Engineer: The target is a DUF2325 domain-containing protein from Bacillaceae, possibly just one domain of it: MCTIAIIGGSRESSIKKYVESRGVTILFHDGKMNRPSSKYRSMIRKADVVTLMIDALNHNSMKTARGIAKELKKPLVYTKGKGITLAIDLSLLEYEKQK

The starting minibinder is: DLKSIFYGVDDLQEAVLAWIARSSKLFRKASGKKRREFRRLSRQLEKAAAELVEMKKRGASDQAMFVKNNEFYEIQQELKDLKDDAKEEVRRRQ

This is the structural model for those sequences.
């Protein structure tokens, strides 16, 4: 099973069926927390792929999340926009590439 | 044109060159090591941008575009990190 950490954007209530149909676990954070380092680390430690929503993260959040993912040697996906469905698709593509 | 920012890669190469030119002012004041790394990453960013433009023109698959786009953003983030380090280095000398 693939666990995807998605940081940035808005959680969409309509994605539940999609998540279930793909058999993935999603850990989501909107990226707007002050001093997010411990929260990001907890999420990223559990993840198989980390997906950063470029347009929804400020520079400091991006740097923090990216730094932790590199430290823990997790694959990184960068995507524009705020669509969680697309983020899931791209994350699974990266996950399969890593296998 | 204000709408050019909504049409993908049409101005990507020009935007990359402009960004590199603006950033180079900082790196002239930084150490030789950081200037060399800036030049290396800048060349990689230009190459990735050119490849994205060419791939879009030839109708490359969404998967191929995704892979190259991911490479482009990784290089961009590495440059932003280097720029932060250079700013701190220059600040300490003043």
């Amino acid at each position: 099973m693939c666990t995807i950490a998605i940081i940035g954007g808005s959680r969409e209530s309509s994605i539940k069926k999609y998540v279930e149909s793909r058999g993935v676990t999603i850990l989501f954070h909107d990226g707007k927390m002050n001093r997010p380092s411990s929260k990001y680390r907890s999420m990223i430690r559990k993840a198989d792929v980390v997906t950063l929503m470029i347009d929804a993260l400020n520079h400091n959040s991006m740097k923090t999340a990216r730094g932790i993912a590199k430290e823990l040697k997790k694959p990184l996906v960068y995507t524009k926009g705020k669509g969680i469905t697309l983020a899931i698709d791209l994350s699974l593509l990266e996950y399969e590439k890593q296998k | 044109d204000l709408k050019s920012i909504f049409y993908g890669v049409d101005d990507l190469q020009e935007a990359v060159l402009a960004w590199i030119a603006r950033s180079s002012k900082l790196f002239r004041k930084a150490s030789g090591k950081k200037r060399r790394e800036f030049r290396r990453l800048s060349r990689q960013l230009e190459k990735a941008a050119a490849e994205l433009v060419e791939m879009k023109k030839r109708g490359a698959s969404d998967q191929a575009m995704f892979v190259k786009n991911n490479e482009f953003y990784e290089i961009q983030q590495e440059l932003k990190d280097l720029k932060d380090d250079a700013k701190e280095e220059v600040r300490r000398r003043q």

Analyst: All structures and binding outcomes here are model predictions, not measurements.

Engineer: The first candidate carries p.Glu74Arg, p.Gln77Asn and p.Glu78Leu, in the binder's fourth helix. Glu74 forms salt bridges with target Arg66 and Lys70 and hydrogen-bonds to target Tyr78. Gln77 rests against target Met62 and Arg66, and binder Glu78 pairs with target Lys70. Should I expect binding to change?

Analyst: Yes, it is predicted to get far worse, with no reliable placement on the target. Removing acids and adding an arginine beside a positive patch probably causes repulsion, though the replacements can't be judged separately.

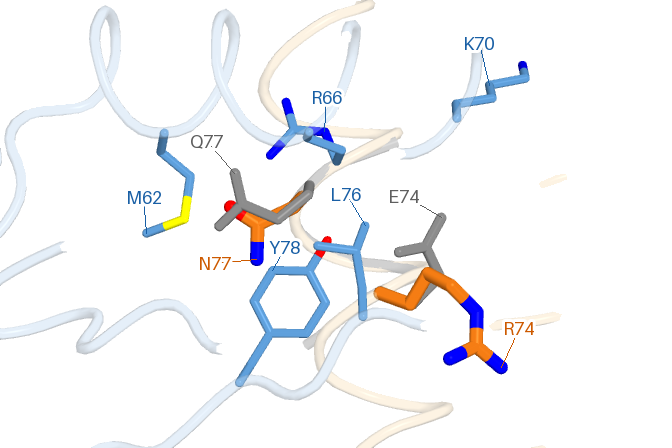
Binder replacements p.Gln77Asn and p.Glu74Arg near target Met62, Arg66, Lys70 and Tyr78, with old side chains gray, new ones orange and target residues blue. Only one of the repeated predictions is pictured each time, with dashes for its possible hydrogen bonds; a bond that most other predictions lack is treated as absent in the text.

Engineer: Next, p.Glu74Arg comes with p.Phe66Tyr and p.Lys80Glu. In the same helix, Phe66 contacts target Val77, Leu90 and Leu93, and Lys80 lies against target His59. Can this candidate out-bind the parent, our best design so far?

Analyst: No, it falls far short in the prediction, and its binding position is uncertain. The charge reversal at binder position 74 is common to both candidates, making it a suspect.

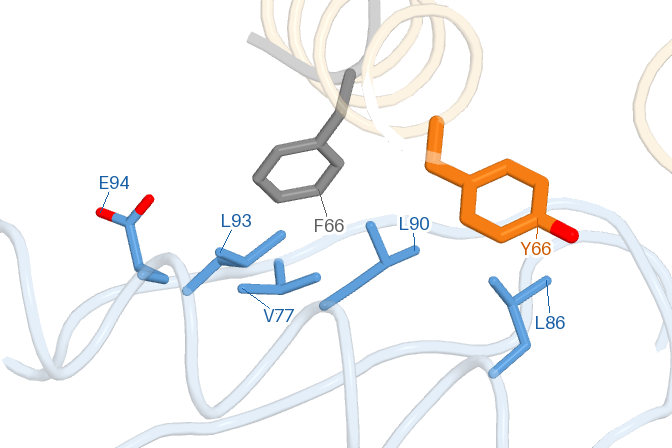
Replacement p.Phe66Tyr near target Val77, Leu90 and Leu93.

Engineer: Is binding lost with p.Gln77Tyr alone, at the binder position touching target Met62 and Arg66?

Analyst: No, predicted binding improves, and this becomes the parent. The tyrosine keeps those neighbors and also reaches target Tyr78. A broad ring probably covers the methionine and the arginine's hydrocarbon stem better than glutamine does.

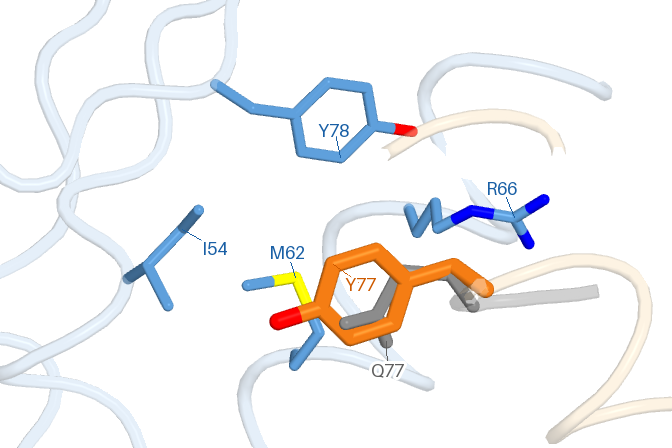
Replacement p.Gln77Tyr among target Ile54, Met62, Arg66 and Tyr78.

Engineer: Now p.Tyr73His and p.Glu78Phe. Binder Tyr73, also in the fourth helix, sits against target Ile54, Tyr78 and Lys80, while Glu78 has paired with target Lys70. True or false: this binds less well than the parent.

Analyst: True, much less well by the prediction, which can't settle on a docked arrangement. Histidine offers less nonpolar surface and phenylalanine can't form a salt bridge, so either could be responsible.

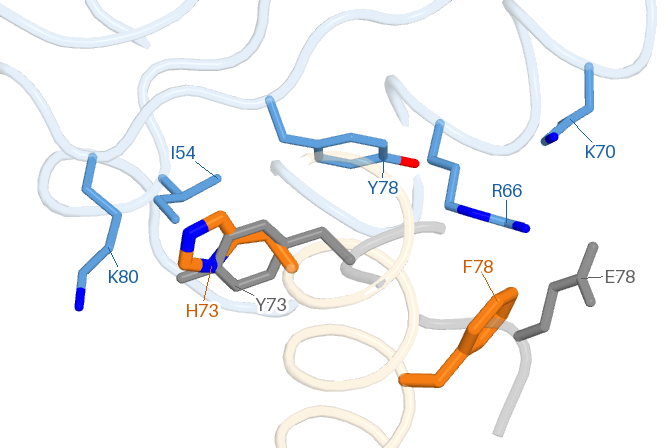
Replacements p.Tyr73His and p.Glu78Phe near target Ile54, Arg66, Lys70, Tyr78 and Lys80.

Engineer: Binder Gln63, earlier in that helix, leans on target Leu93. Does p.Gln63Tyr bind less well than the parent?

Analyst: No, about as well in the model, and the parent stays. Tyrosine touches the same leucine, while binder Ile5 loses contact with target Leu90. The ring apparently adds little here.

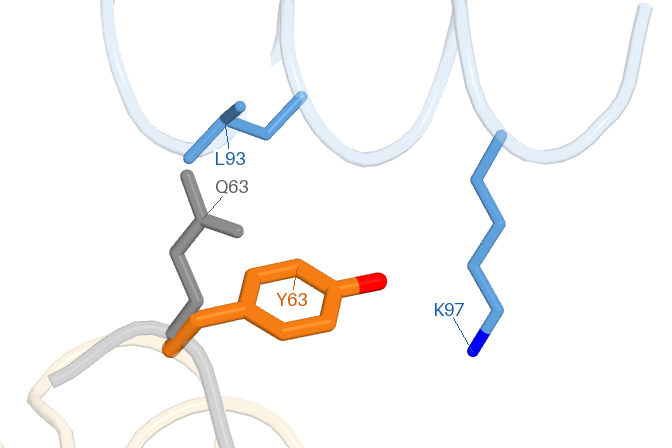
Replacement p.Gln63Tyr near target Leu93 and Lys97.

Engineer: Binder Val67, a helical turn further on, only grazes target Lys97. Should I expect p.Val67Thr to leave binding intact or change it?

Analyst: Expect it to stay intact, so the parent is unchanged. Threonine is similar in size and just as marginally in contact, which probably explains why its hydroxyl matters little.

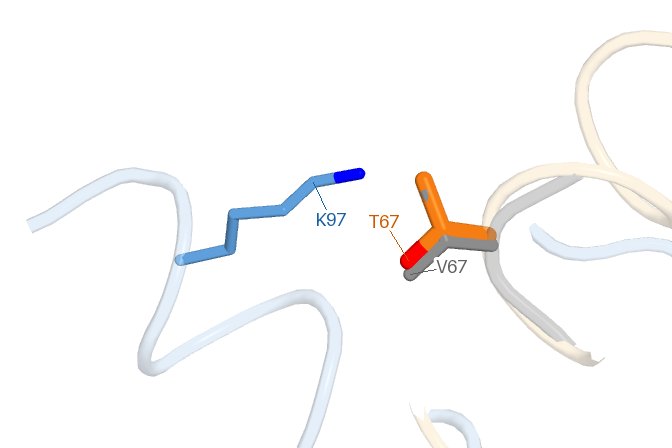
Replacement p.Val67Thr beside target Lys97.

Engineer: Take p.Leu2Gln, p.Asn70Ile and p.Tyr73Phe. Leu2, in the binder's first helix, brushes target Leu86 and Leu90. Asn70, in the fourth, hydrogen-bonds to the backbone of target Leu76 and Tyr78, and Tyr73 contacts target Ile54, Tyr78 and Lys80. Can this beat the parent?

Analyst: No, predicted binding is far weaker, with no dependable model of the complex. Isoleucine's side chain can't hydrogen-bond to that target strand, a plausible cause, but the other replacements may contribute.

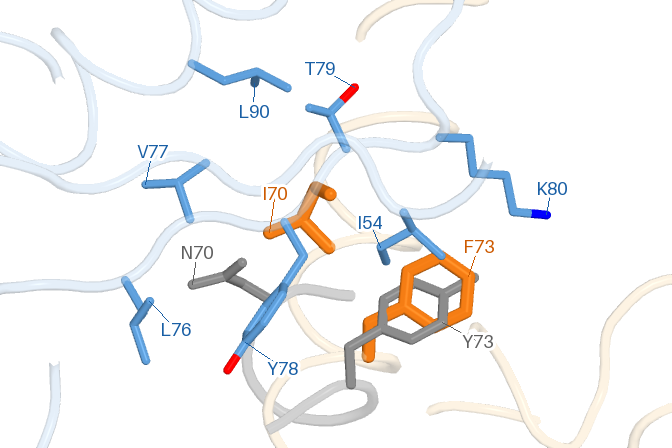
Replacements p.Asn70Ile and p.Tyr73Phe near target Ile54, Leu76, Tyr78 and Lys80.

Engineer: Binder Asp1, at the chain's tip, skims target Leu86, and Tyr77 lies against target Met62, Arg66 and Tyr78. Is binding lost with p.Asp1Ser and p.Tyr77Phe?

Analyst: No, the model has it preserved, and we keep the parent. Ser1 stays peripheral, while Phe77 retains the tyrosine's contacts and adds target Ile54. That suggests the ring matters more than the hydroxyl.

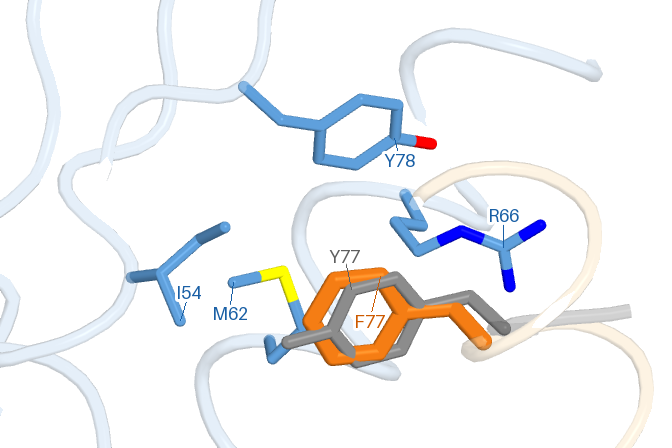
Replacement p.Tyr77Phe among target Ile54, Met62, Arg66 and Tyr78.

Engineer: Now p.Asp1Ser is paired with p.Tyr7Asp, at a binder loop position with no lasting target contact. True or false: this no longer binds as well as the parent.

Analyst: False; it is predicted to bind better, and both replacements carry forward. Ser1 still only skims target Leu86, and Asp7 finds no steady partner, so the contacts don't explain the gain.

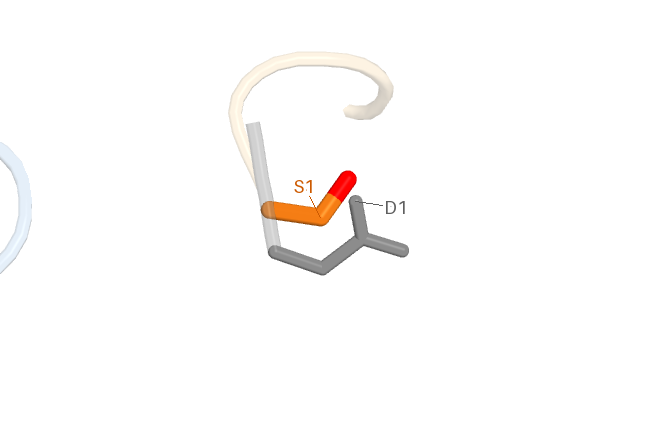
Replacement p.Asp1Ser, with no target residue close enough to be drawn.

Engineer: Binder Phe66 now touches target Val77, Leu90, Leu93 and Glu94, and Asp81, in the same helix, forms a salt bridge with target Arg66. Does p.Phe66Tyr with p.Asp81Glu bind less well?

Analyst: No, computed binding is about equal, and neither is adopted. Tyr66 retains only target Leu90. Glu81 keeps the bridge and reaches target Lys63, while binder Tyr77 gains target Ile54. Gains and losses may cancel. Evidently tyrosine can be tolerated at binder position 66, which adds to the suspicion on p.Glu74Arg earlier.

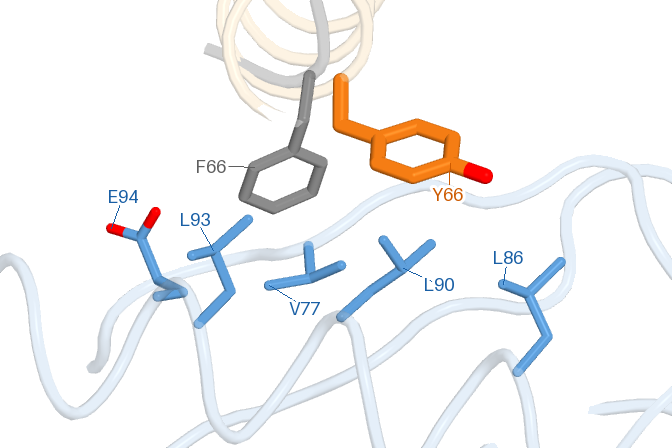
Replacement p.Phe66Tyr near target Val77, Leu90, Leu93 and Glu94.

Engineer: What should I expect from p.Leu2Met with p.Tyr77Leu? Binder Leu2 rests on target Leu86 and Leu90, and Tyr77 on target Met62, Arg66 and Tyr78.

Analyst: A large predicted change for the worse. Both new side chains keep the old partners. Binder Glu74 gains contact with target Tyr78, but binder Glu78 loses a salt bridge to target Arg66. Those shifts hardly explain so large a drop; perhaps leucine fills the site less well than a flat ring.

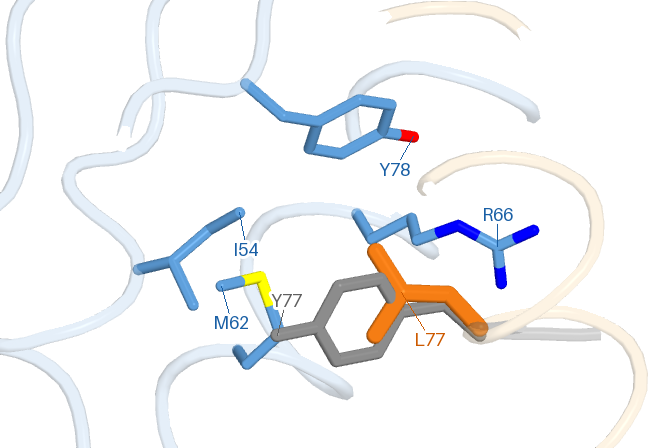
Replacement p.Tyr77Leu among target Ile54, Met62, Arg66 and Tyr78.

Engineer: Can p.Asp81Ser alone, replacing the binder aspartate paired with target Arg66, out-bind the parent?

Analyst: No, it falls short in the prediction. Serine makes no stable target contact, and binder Glu78 also loses its bridge to target Lys70. Since glutamate was tolerated here, the negative charge is probably what counts.

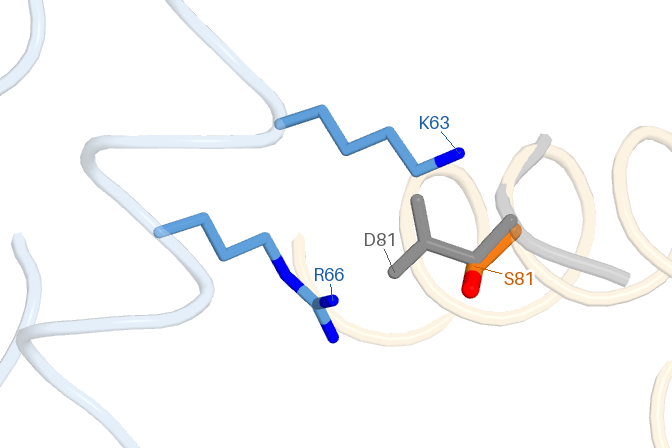
Replacement p.Asp81Ser near target Lys63 and Arg66.

Engineer: Here are p.Phe66Tyr, p.Tyr77Leu and p.Glu78Trp together. Binder Phe66 covers the patch around target Leu90, Tyr77 the one around target Met62, and Glu78 bridges target Arg66 and Lys70. Is binding lost?

Analyst: Yes, predicted binding declines sharply, and no trustworthy placement emerges. Losing the ring at binder position 77 and losing the acid at 78 have each accompanied large drops before, so both are plausible causes.

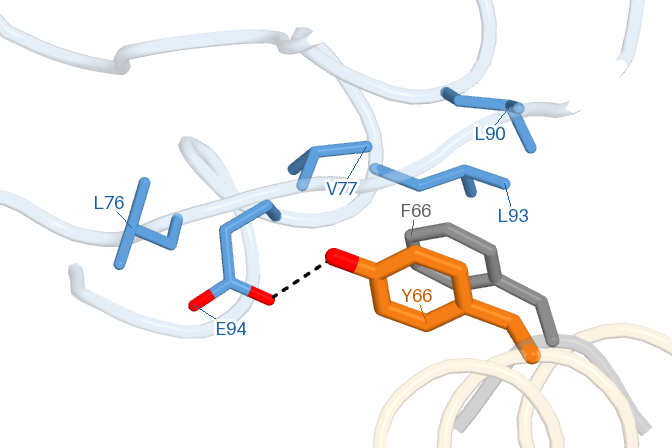
Replacement p.Phe66Tyr near target Leu76, Val77, Leu90 and Leu93.

Engineer: Binder Ile5, in the first helix, touches target Leu90, and Val67 hardly reaches target Lys97. True or false: p.Ile5Gln with p.Val67Asn binds less well than the parent.

Analyst: False; modelled binding improves, making this the parent. Gln5 contacts target Thr79, Lys80, Leu86 and Leu90, with hydrogen bonding that involves the Lys80 backbone. Asn67 remains marginal. Binder Tyr77 gains target Ile54, while Tyr73 loses target Lys80. Glutamine's polar anchoring is the likelier explanation, though it isn't isolated.

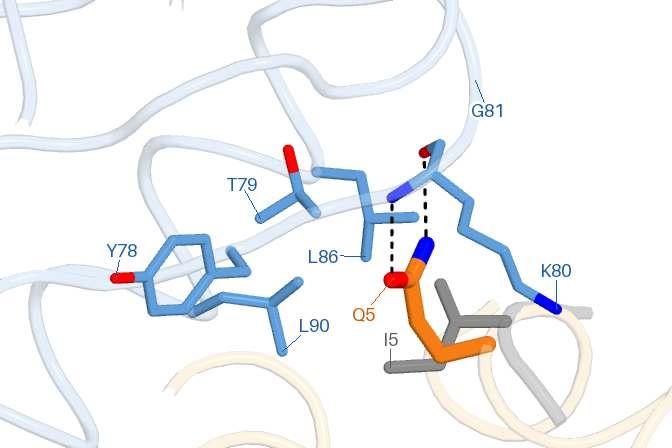
Replacement p.Ile5Gln near target Thr79, Lys80, Leu86 and Leu90.

Engineer: In this parent, binder Leu2 touches just target Leu90. Does p.Leu2Tyr bind less well?

Analyst: No, about as well by the prediction, and it isn't kept. Tyrosine spreads across target Leu86, Leu90 and Leu93, so wider contact doesn't necessarily pay, perhaps because this is the interface's edge.

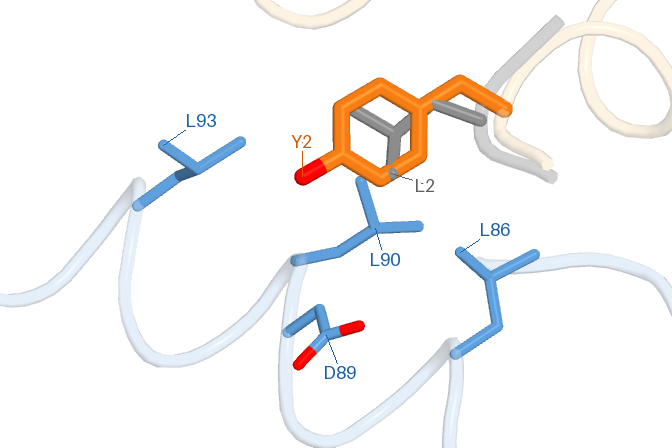
Replacement p.Leu2Tyr near target Leu86, Leu90 and Leu93.

Engineer: Should I expect a change from p.Leu2Asn with p.Tyr73Lys? Binder Leu2 sits on target Leu90, and Tyr73 on target Ile54 and Tyr78.

Analyst: Yes, predicted binding gets worse. Asn2 shifts to target Leu86, while Lys73 keeps the tyrosine's neighbors. Binder Gln5 gains a hydrogen bond to target Thr79 and Asp81 meets target Lys63, but Gln5 loses target Leu90 and Phe66 loses target Leu93 and Glu94. Either polar replacement could be loosening the nonpolar packing.

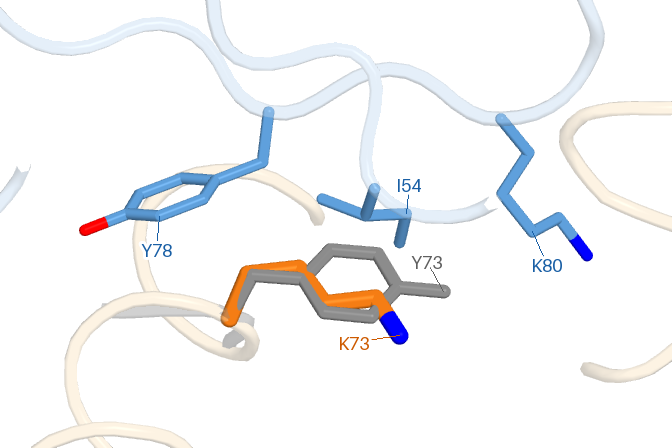
Replacement p.Tyr73Lys near target Ile54, Tyr78 and Lys80.

Engineer: Consider p.Leu2Met, p.Asn70Gln and p.Asp81Glu. Binder Leu2 contacts target Leu90, Asn70 hydrogen-bonds to the backbone of target Leu76 and Tyr78, and Asp81 pairs with target Arg66. Can this out-bind the parent?

Analyst: Yes, the prediction says it can, and all three are kept. Met2 stays on target Leu90. Gln70 keeps the backbone bond to target Tyr78, gives up Leu76, and lies along Val77 and Tyr78. Glu81 holds target Arg66 and adds Lys63.

Elsewhere, binder Asp7 gains a backbone hydrogen bond with target Lys80, Asn67 hydrogen-bonds to target Lys97, and Asp84 settles against target His59. Binder Gln5 loses target Leu86, and Phe66 loses target Glu94. Longer side chains with the same chemistry may fit better, but no single replacement earns the credit. With Met2 tolerated here, p.Tyr77Leu looks the likelier cause of their earlier joint decline.

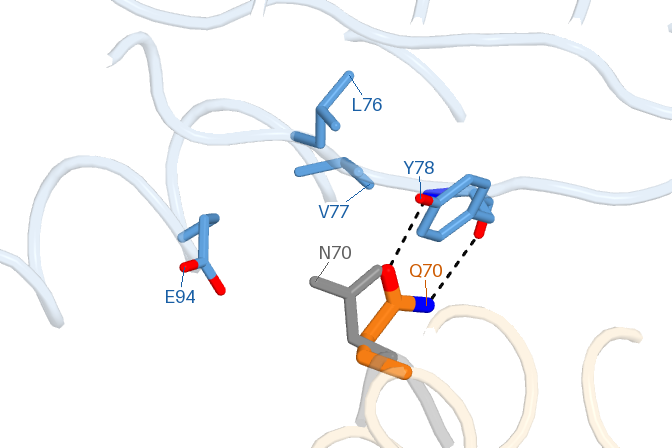
Replacement p.Asn70Gln beside target Leu76, Val77 and Tyr78.

Engineer: Which design is best overall?

Analyst: That last candidate, predicted to bind far better than the start, with a confidently modelled interface. It carries p.Asp1Ser, p.Leu2Met, p.Ile5Gln, p.Tyr7Asp, p.Val67Asn, p.Asn70Gln, p.Gln77Tyr and p.Asp81Glu.

Its sequence is: SMKSQFDGVDDLQEAVLAWIARSSKLFRKASGKKRREFRRLSRQLEKAAAELVEMKKRGASDQAMFNKNQEFYEIQYELKELKDDAKEEVRRRQ

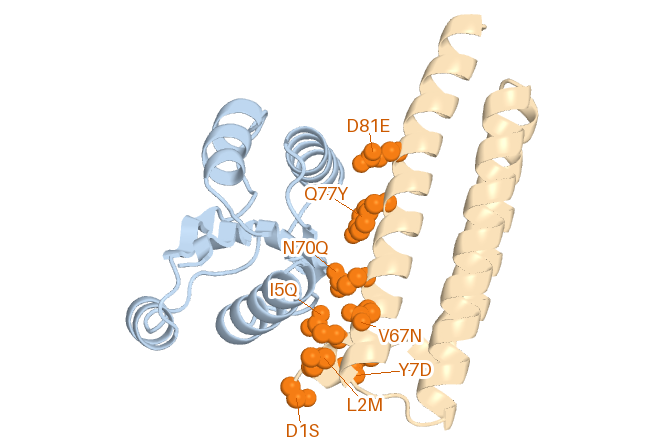
The whole final complex, with the target pale blue, the binder pale orange and side chains that differ from the start as orange spheres.

Engineer: So what does this target want from a binder?

Analyst: The predictions favor a helix presenting acids beside aromatic rings. Binder Glu74, Glu78, Glu81 and Asp84 meet the target's positive patch of Lys63, Arg66 and Lys70. Binder position 77 does best with tyrosine or phenylalanine against target Ile54, Met62, Arg66 and Tyr78, with binder Tyr73 alongside.

They also favor amides that can reach the target's backbone: binder Gln70 at target Tyr78, and Gln5 at target Lys80. Binder Met2 and Phe66 supply nonpolar cover for target Leu90, whereas extra bulk at binder positions 2 and 63 brings no predicted gain.

They argue against removing the acid at binder position 81 and, on evidence from combined replacements only, against arginine at 74, hydrophobic residues at 70 or 78, leucine at 77, and replacing Tyr73.